User: The target is a bacterial pentapeptide repeat-containing protein: MICFLTGFRYNIMRILGILLLACTGMTTPVLTGAALAECTDFAAPGVNWRRCFQDGQSLPDSDLTGAQLRDATFKRADLNNSLFIGADIYRGKFISAKLENADFTDANLQSADFTKAELADANFTNADLRNARFVGAILHGANFTNASVEGAIFRNADLSGAIWIDGVRVCKQGSVGTCR

The starting design is a 68-residue minibinder: SNETEEEREEKKEMVSEQIDLLIEKLKATESPKNKKIIITMIKNTTNQLILTILIGFGVPEELVELLQ

A model of the two together, with the target as the first chain:
Amino acid sequence: MICFLTGFRYNIMRILGILLLACTGMTTPVLTGAALAECTDFAAPGVNWRRCFQDGQSLPDSDLTGAQLRDATFKRADLNNSLFIGADIYRGKFISAKLENADFTDANLQSADFTKAELADANFTNADLRNARFVGAILHGANFTNASVEGAIFRNADLSGAIWIDGVRVCKQGSVGTCR
Amino acid sequence: SNETEEEREEKKEMVSEQIDLLIEKLKATESPKNKKIIITMIKNTTNQLILTILIGFGVPEELVELLQ
């Protein structure tokens, strides 16, 4: 009495196959060939994931030190405890990502999008955060020591307990949108 | 709130090709541990493609999140 379940899985896979065929029939200025194949590489120091789609991936405890992540997307990805030390993350997207304890020391995060990201205890020491978006992000205890934050948007961000850019000021409990 | 139709179509095409490449990587992989990682990557990537399609049909995003 497994025919129903196998029939159900077959129908879902057939529907997905039809959708994939429709998608692959379109021309587009997206990653193709060898560059797109690099998007399937496992997480590793120096990995080239420029413009790659990693939304929803399970990447906790990953070592992405020095990775090339320019224009990559990690929407809703699990990146808790991951290392991004010195990574190039220009215009990277982390919307609603889990990034607790993530280490962005020395990272290029210009124009990166952390909207609604969970960034408790994340380390941004020496990071370039110019024009980054933290709209609605949870930044409890995050470390911004020596970070560049010109033009960054903290609207609705919870900065309670964060260490601010001089490395001394600790944002008061209830710091929403600004470090008080 | 106005993701363009062009942006959605570009995303669908890239994600579809990425899934094809992950399937090829799975076929070439012998390690059971690495096979499991690749299968999880395929599942998660496919789930995100389905969410993109549903949002394009006008399904509210919070309702789509229930499928994760």

How does it sit on the target?

Model: All structures and binding changes here are computed, not measured. The binder's first helix lies against target Val30, Leu36, Ala37, Thr40, Phe42 and Phe53. Its second helix shares both phenylalanines and follows the target loop from Asp55 to Gln57, while its third forms a salt bridge with target Arg76. Each candidate mutates the best binder so far, called the reference, and is compared with it.

User: Suppose someone swaps in p.Asn34Asp. Is that an upgrade for binding?

Model: Yes, a predicted upgrade, and it becomes the reference. In the second helix, both the old asparagine and the new aspartate rest against target Phe42. The mutation adds negative charge with little change in shape, but the contacts do not explain the gain.

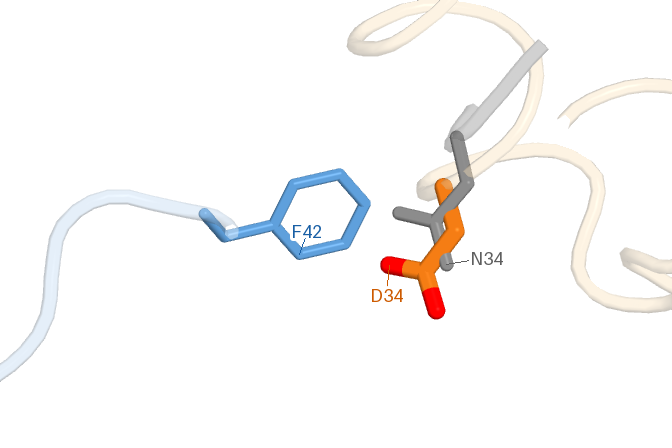
Binder p.Asn34Asp beside target Phe42, with the old side chain gray, the new one orange and target residues blue. The close-ups each come from a single predicted structure, whose polar contacts are dashed; the text counts only contacts that most of the models share.

User: Would a candidate with p.Lys25Glu lose grip on the target?

Model: Yes, its predicted grip loosens greatly, so the reference stands. Lys25, in the first helix, lies against target Thr40 and Phe42, whereas with glutamate the binder cannot be placed reliably. Lysine's long chain, its positive charge or both may matter.

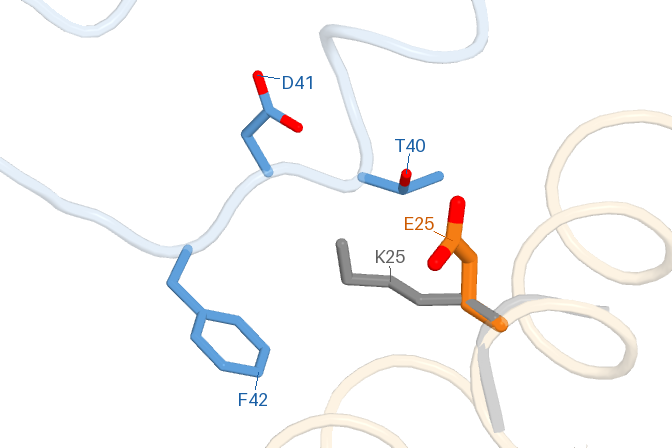
The p.Lys25Glu candidate laid onto the earlier pose, with target Thr40, Asp41 and Phe42.

User: With p.Gln18Asp, does the binder become less sticky?

Model: Yes, it is predicted to be less sticky, and the mutation is dropped. Gln18, in the first helix, hydrogen-bonds to the backbone of target Phe53. Aspartate instead touches target Thr40, and the binder sits differently. A short, charged side chain may be ill suited to this largely nonpolar patch.

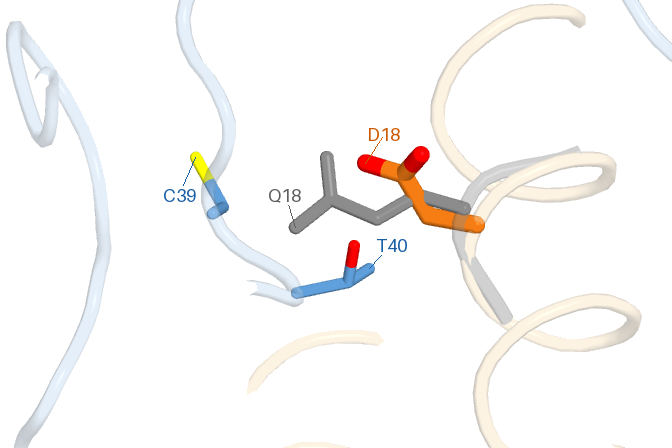
Binder p.Gln18Asp near target Cys39 and Thr40, with the old binder laid onto the new pose.

User: How would you characterise the impact of p.Thr52Ile on the bound state?

Model: The modelled bound state is stabilised, and this candidate becomes the reference. Thr52, in the second helix, has no lasting contact with the target, but isoleucine reaches target Phe53, plausibly covering more of the ring with nonpolar surface. Binder Lys11 also no longer sits near the like charge of target Lys75, which may help.

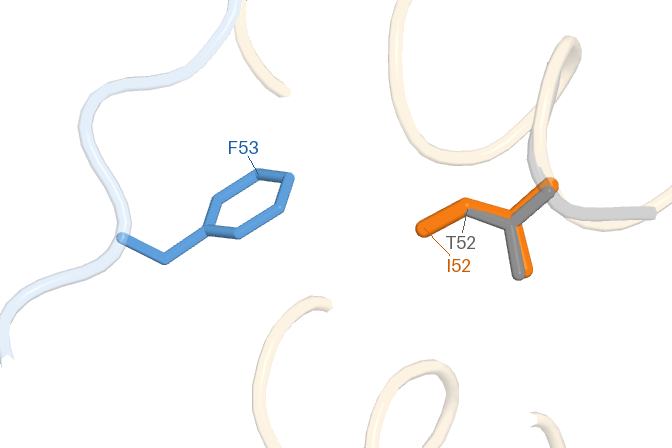
Binder p.Thr52Ile near target Phe53, with the old binder laid onto the new pose.

User: Would p.Thr40Glu be an upgrade?

Model: No, the prediction is more of a wash, and the reference stays. The binder's own Thr40, in the second helix, only grazes target Gln57 and Ser58. Glutamate settles against that serine, but this peripheral contact seems to add little.

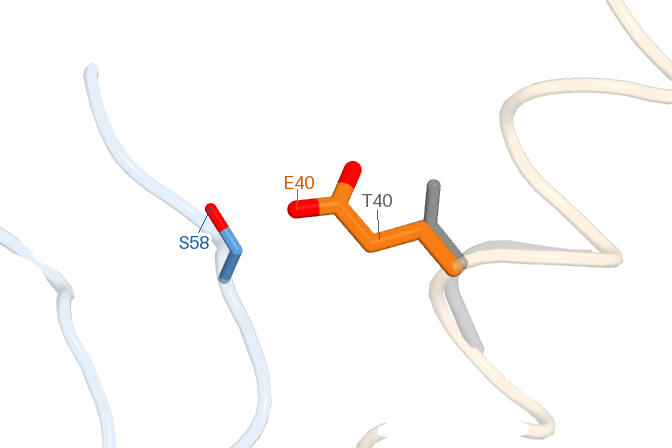
Binder p.Thr40Glu beside target Ser58.

User: If p.Gln48Asp is made, does the binder lose grip?

Model: Yes, its computed grip loosens sharply, so Gln48 stays. This second-helix glutamine fits against target Phe53, Asp55 and Gly56 and hydrogen-bonds to target Arg76. Aspartate forms a salt bridge with that arginine, but loses the glycine contact and brings negative charge close to target Asp55.

Elsewhere, binder Gln18 loses contact with target Leu36, and binder Met41 loses its backbone hydrogen bond to target Gln57, though binder Glu10 now touches target Val30. Repulsion and shorter reach probably outweigh the new contacts.

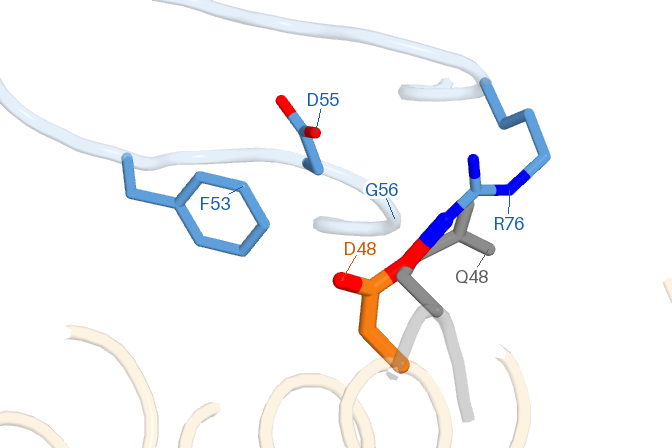
Binder p.Gln48Asp among target Phe53, Asp55, Gly56 and Arg76.

User: Does p.Thr45Glu make the binder less sticky?

Model: Yes, far less sticky in the prediction, and the reference is unchanged. Thr45, in the second helix, hydrogen-bonds to target Gln57. With glutamate, no dependable bound arrangement emerges. A longer, charged side chain may not fit where the small hydroxyl-bearing one does.

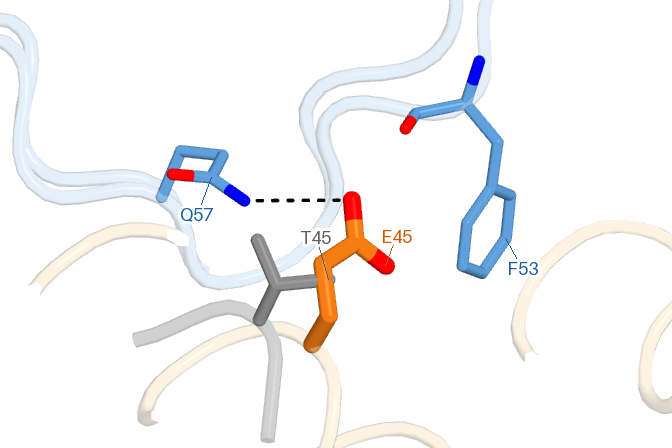
Binder p.Thr45Glu with target Phe53 and Gln57.

User: What does p.Thr40Lys do to the bound state?

Model: Its predicted stability is essentially unaltered, so threonine stays. Lysine leans on target Ser58, where binder Thr40 only brushes that residue and target Gln57. Both charges fare alike here, suggesting a tolerant position at the rim.

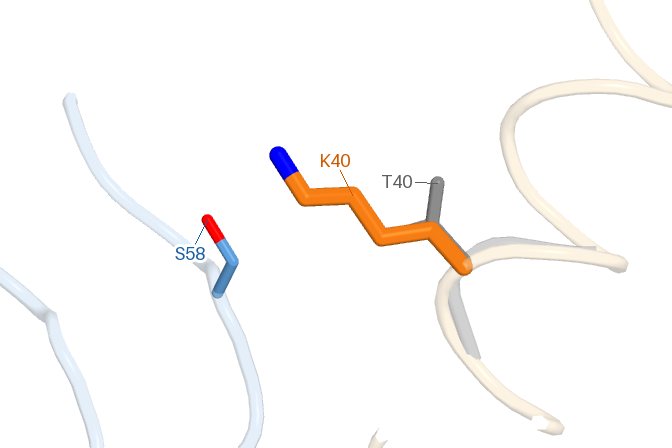
Binder p.Thr40Lys beside target Ser58.

User: Suppose p.Lys25Phe is swapped in. Is that an upgrade?

Model: No, a large predicted downgrade, and it is not kept. Lysine's contacts with target Thr40 and Phe42 give way to a complex too uncertain to interpret. Since an aromatic ring and an acid both fare badly, the site may need a flexible, positive side chain, perhaps because target Asp41 is nearby.

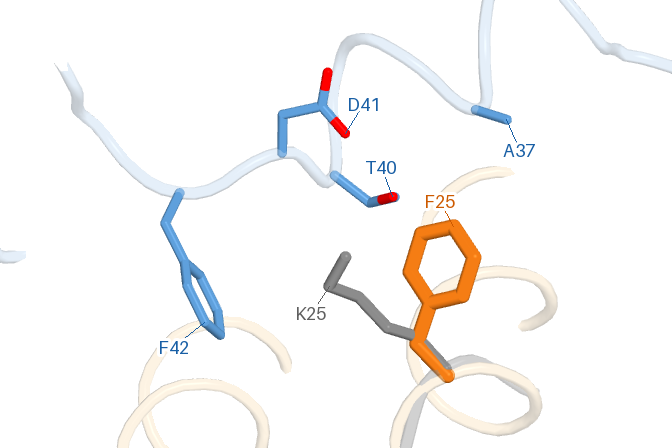
The p.Lys25Phe candidate laid onto the earlier pose, with target Ala37, Thr40, Asp41 and Phe42.

User: Would p.Ile37Phe loosen the binder's grip?

Model: Yes, its grip is expected to loosen, so the reference keeps Ile37. Either side chain meets target Phe42 from the second helix, so the contacts alone do not explain the loss. The bulkier, flat ring may fit less comfortably than isoleucine.

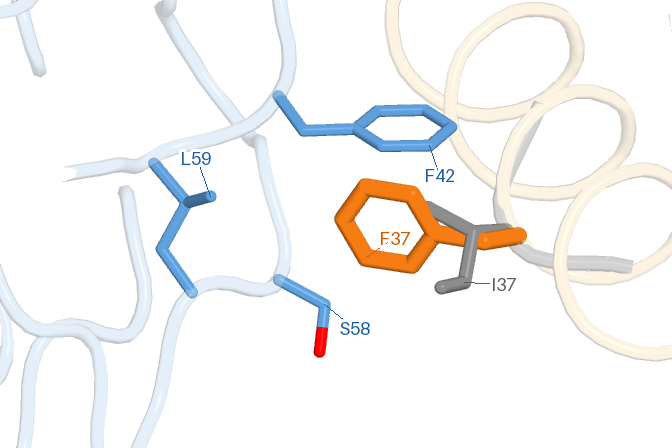
Binder p.Ile37Phe near target Phe42, Ser58 and Leu59, with the old binder laid onto the new pose.

User: With p.Gln18Leu, is the binder less sticky toward the target?

Model: No, it is predicted to become stickier, and this is the new reference. In the outgoing reference, Gln18 touches target Leu36 and hydrogen-bonds to the backbone of target Phe53. Leucine keeps the first contact and gives up the bond. Together with the aspartate result, this suggests that nonpolar packing is worth more here than a polar group.

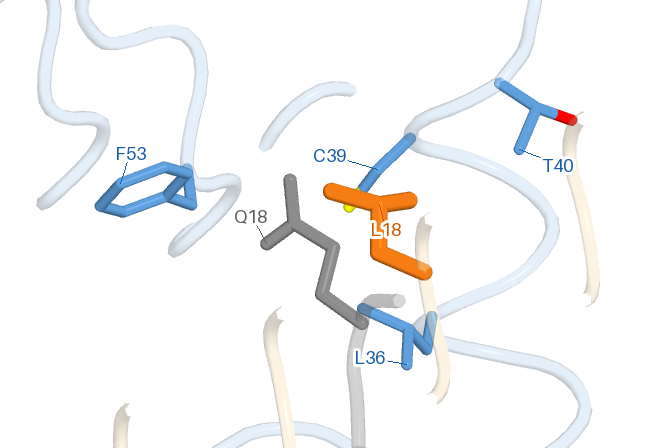
Binder p.Gln18Leu among target Leu36, Cys39, Thr40 and Phe53.

User: How does p.Lys36Ala affect the bound state?

Model: The computed bound state is about as stable as before, and the reference holds. Neither lysine nor alanine at this second-helix position keeps contact with the target, which probably explains why trimming it matters little.

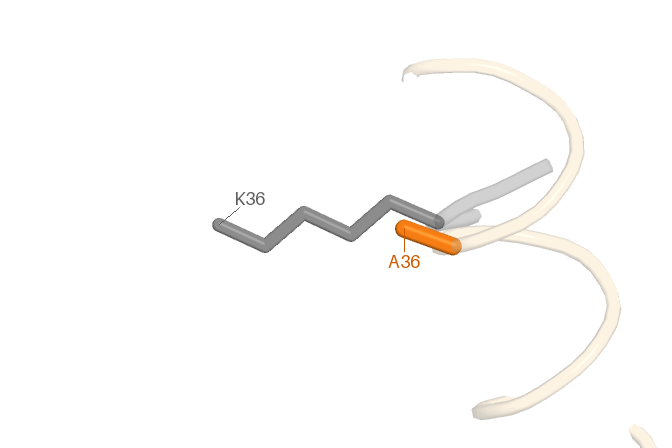
Binder p.Lys36Ala, with no target residue close enough to draw.

User: Is swapping in p.Leu66Ala an upgrade?

Model: No, it is predicted to be a wash and is not carried forward. Leu66, in the third helix, does not consistently touch the target, and neither does the smaller alanine.

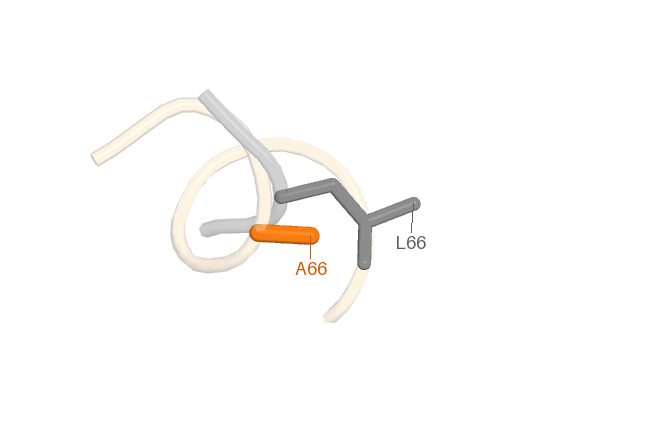
Binder p.Leu66Ala, with no target residue near enough to show.

User: Would a p.Phe57Leu candidate lose grip?

Model: No, its modelled grip stays about the same, and the reference remains. Binder Phe57, in the second helix, has no regular partner on the target. Leucine keeps the position nonpolar and finds none either.

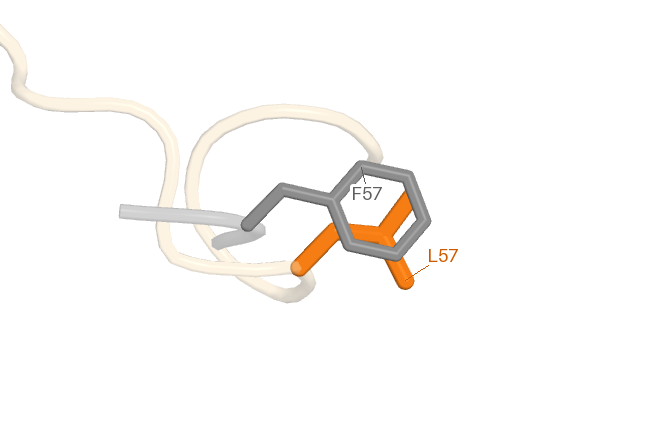
Binder p.Phe57Leu, with no target residue within drawing range.

User: Does the binder become less sticky with p.Gln68Glu?

Model: No, it is predicted to be about equally sticky, so glutamine stays. Gln68, at the binder's tail, rests against target Arg76. Glutamate keeps that contact and adds a salt bridge, but such a pair may be worth little at a chain end that is probably mobile and exposed to water.

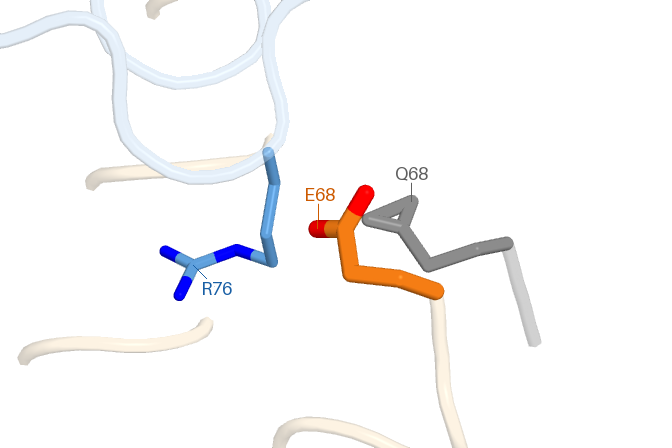
Binder p.Gln68Glu beside target Arg76.

User: Which design is best overall?

Model: The one combining p.Asn34Asp, p.Thr52Ile and p.Gln18Leu, which is predicted to bind far better than the start and has a confidently modelled interface: SNETEEEREEKKEMVSELIDLLIEKLKATESPKDKKIIITMIKNTTNQLILIILIGFGVPEELVELLQ

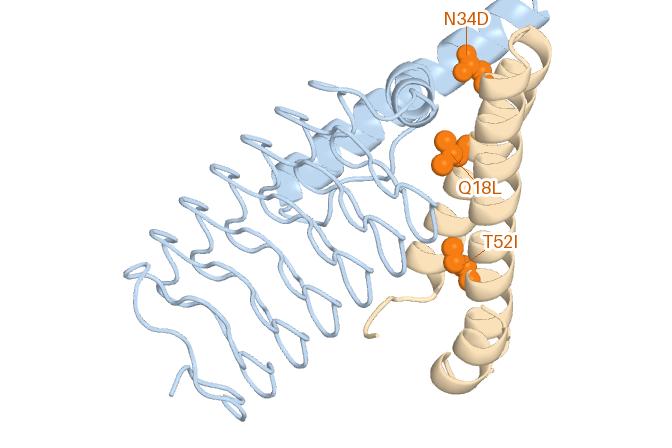
The whole final complex, with the target pale blue, the binder pale orange and side chains that differ from the start as orange spheres.

User: What does this target want from a binder?

Model: The predictions favor nonpolar side chains over its hydrophobic surface. Binder Met14, Leu18 and Leu21 cover target Leu36, binder Met14, Val15 and Ile52 meet target Phe53, and binder Ile37, Ile38 and Met41 surround target Phe42. Beside that last ring, they favor lysine at binder position 25 and, for unclear reasons, aspartate at 34. They also favor neutral hydrogen-bonding side chains at binder Thr45 and Gln48, which pair with target Gln57 and Arg76 respectively.

They argue against the acidic replacements tried at binder positions 18, 25, 45 and 48, and against phenylalanine at 25 or 37. Binder positions 36, 40, 57, 66 and 68 tolerate the mutations tried without benefit. On this surface, the predictions reward well-placed aliphatic side chains more than added salt bridges to target Arg76.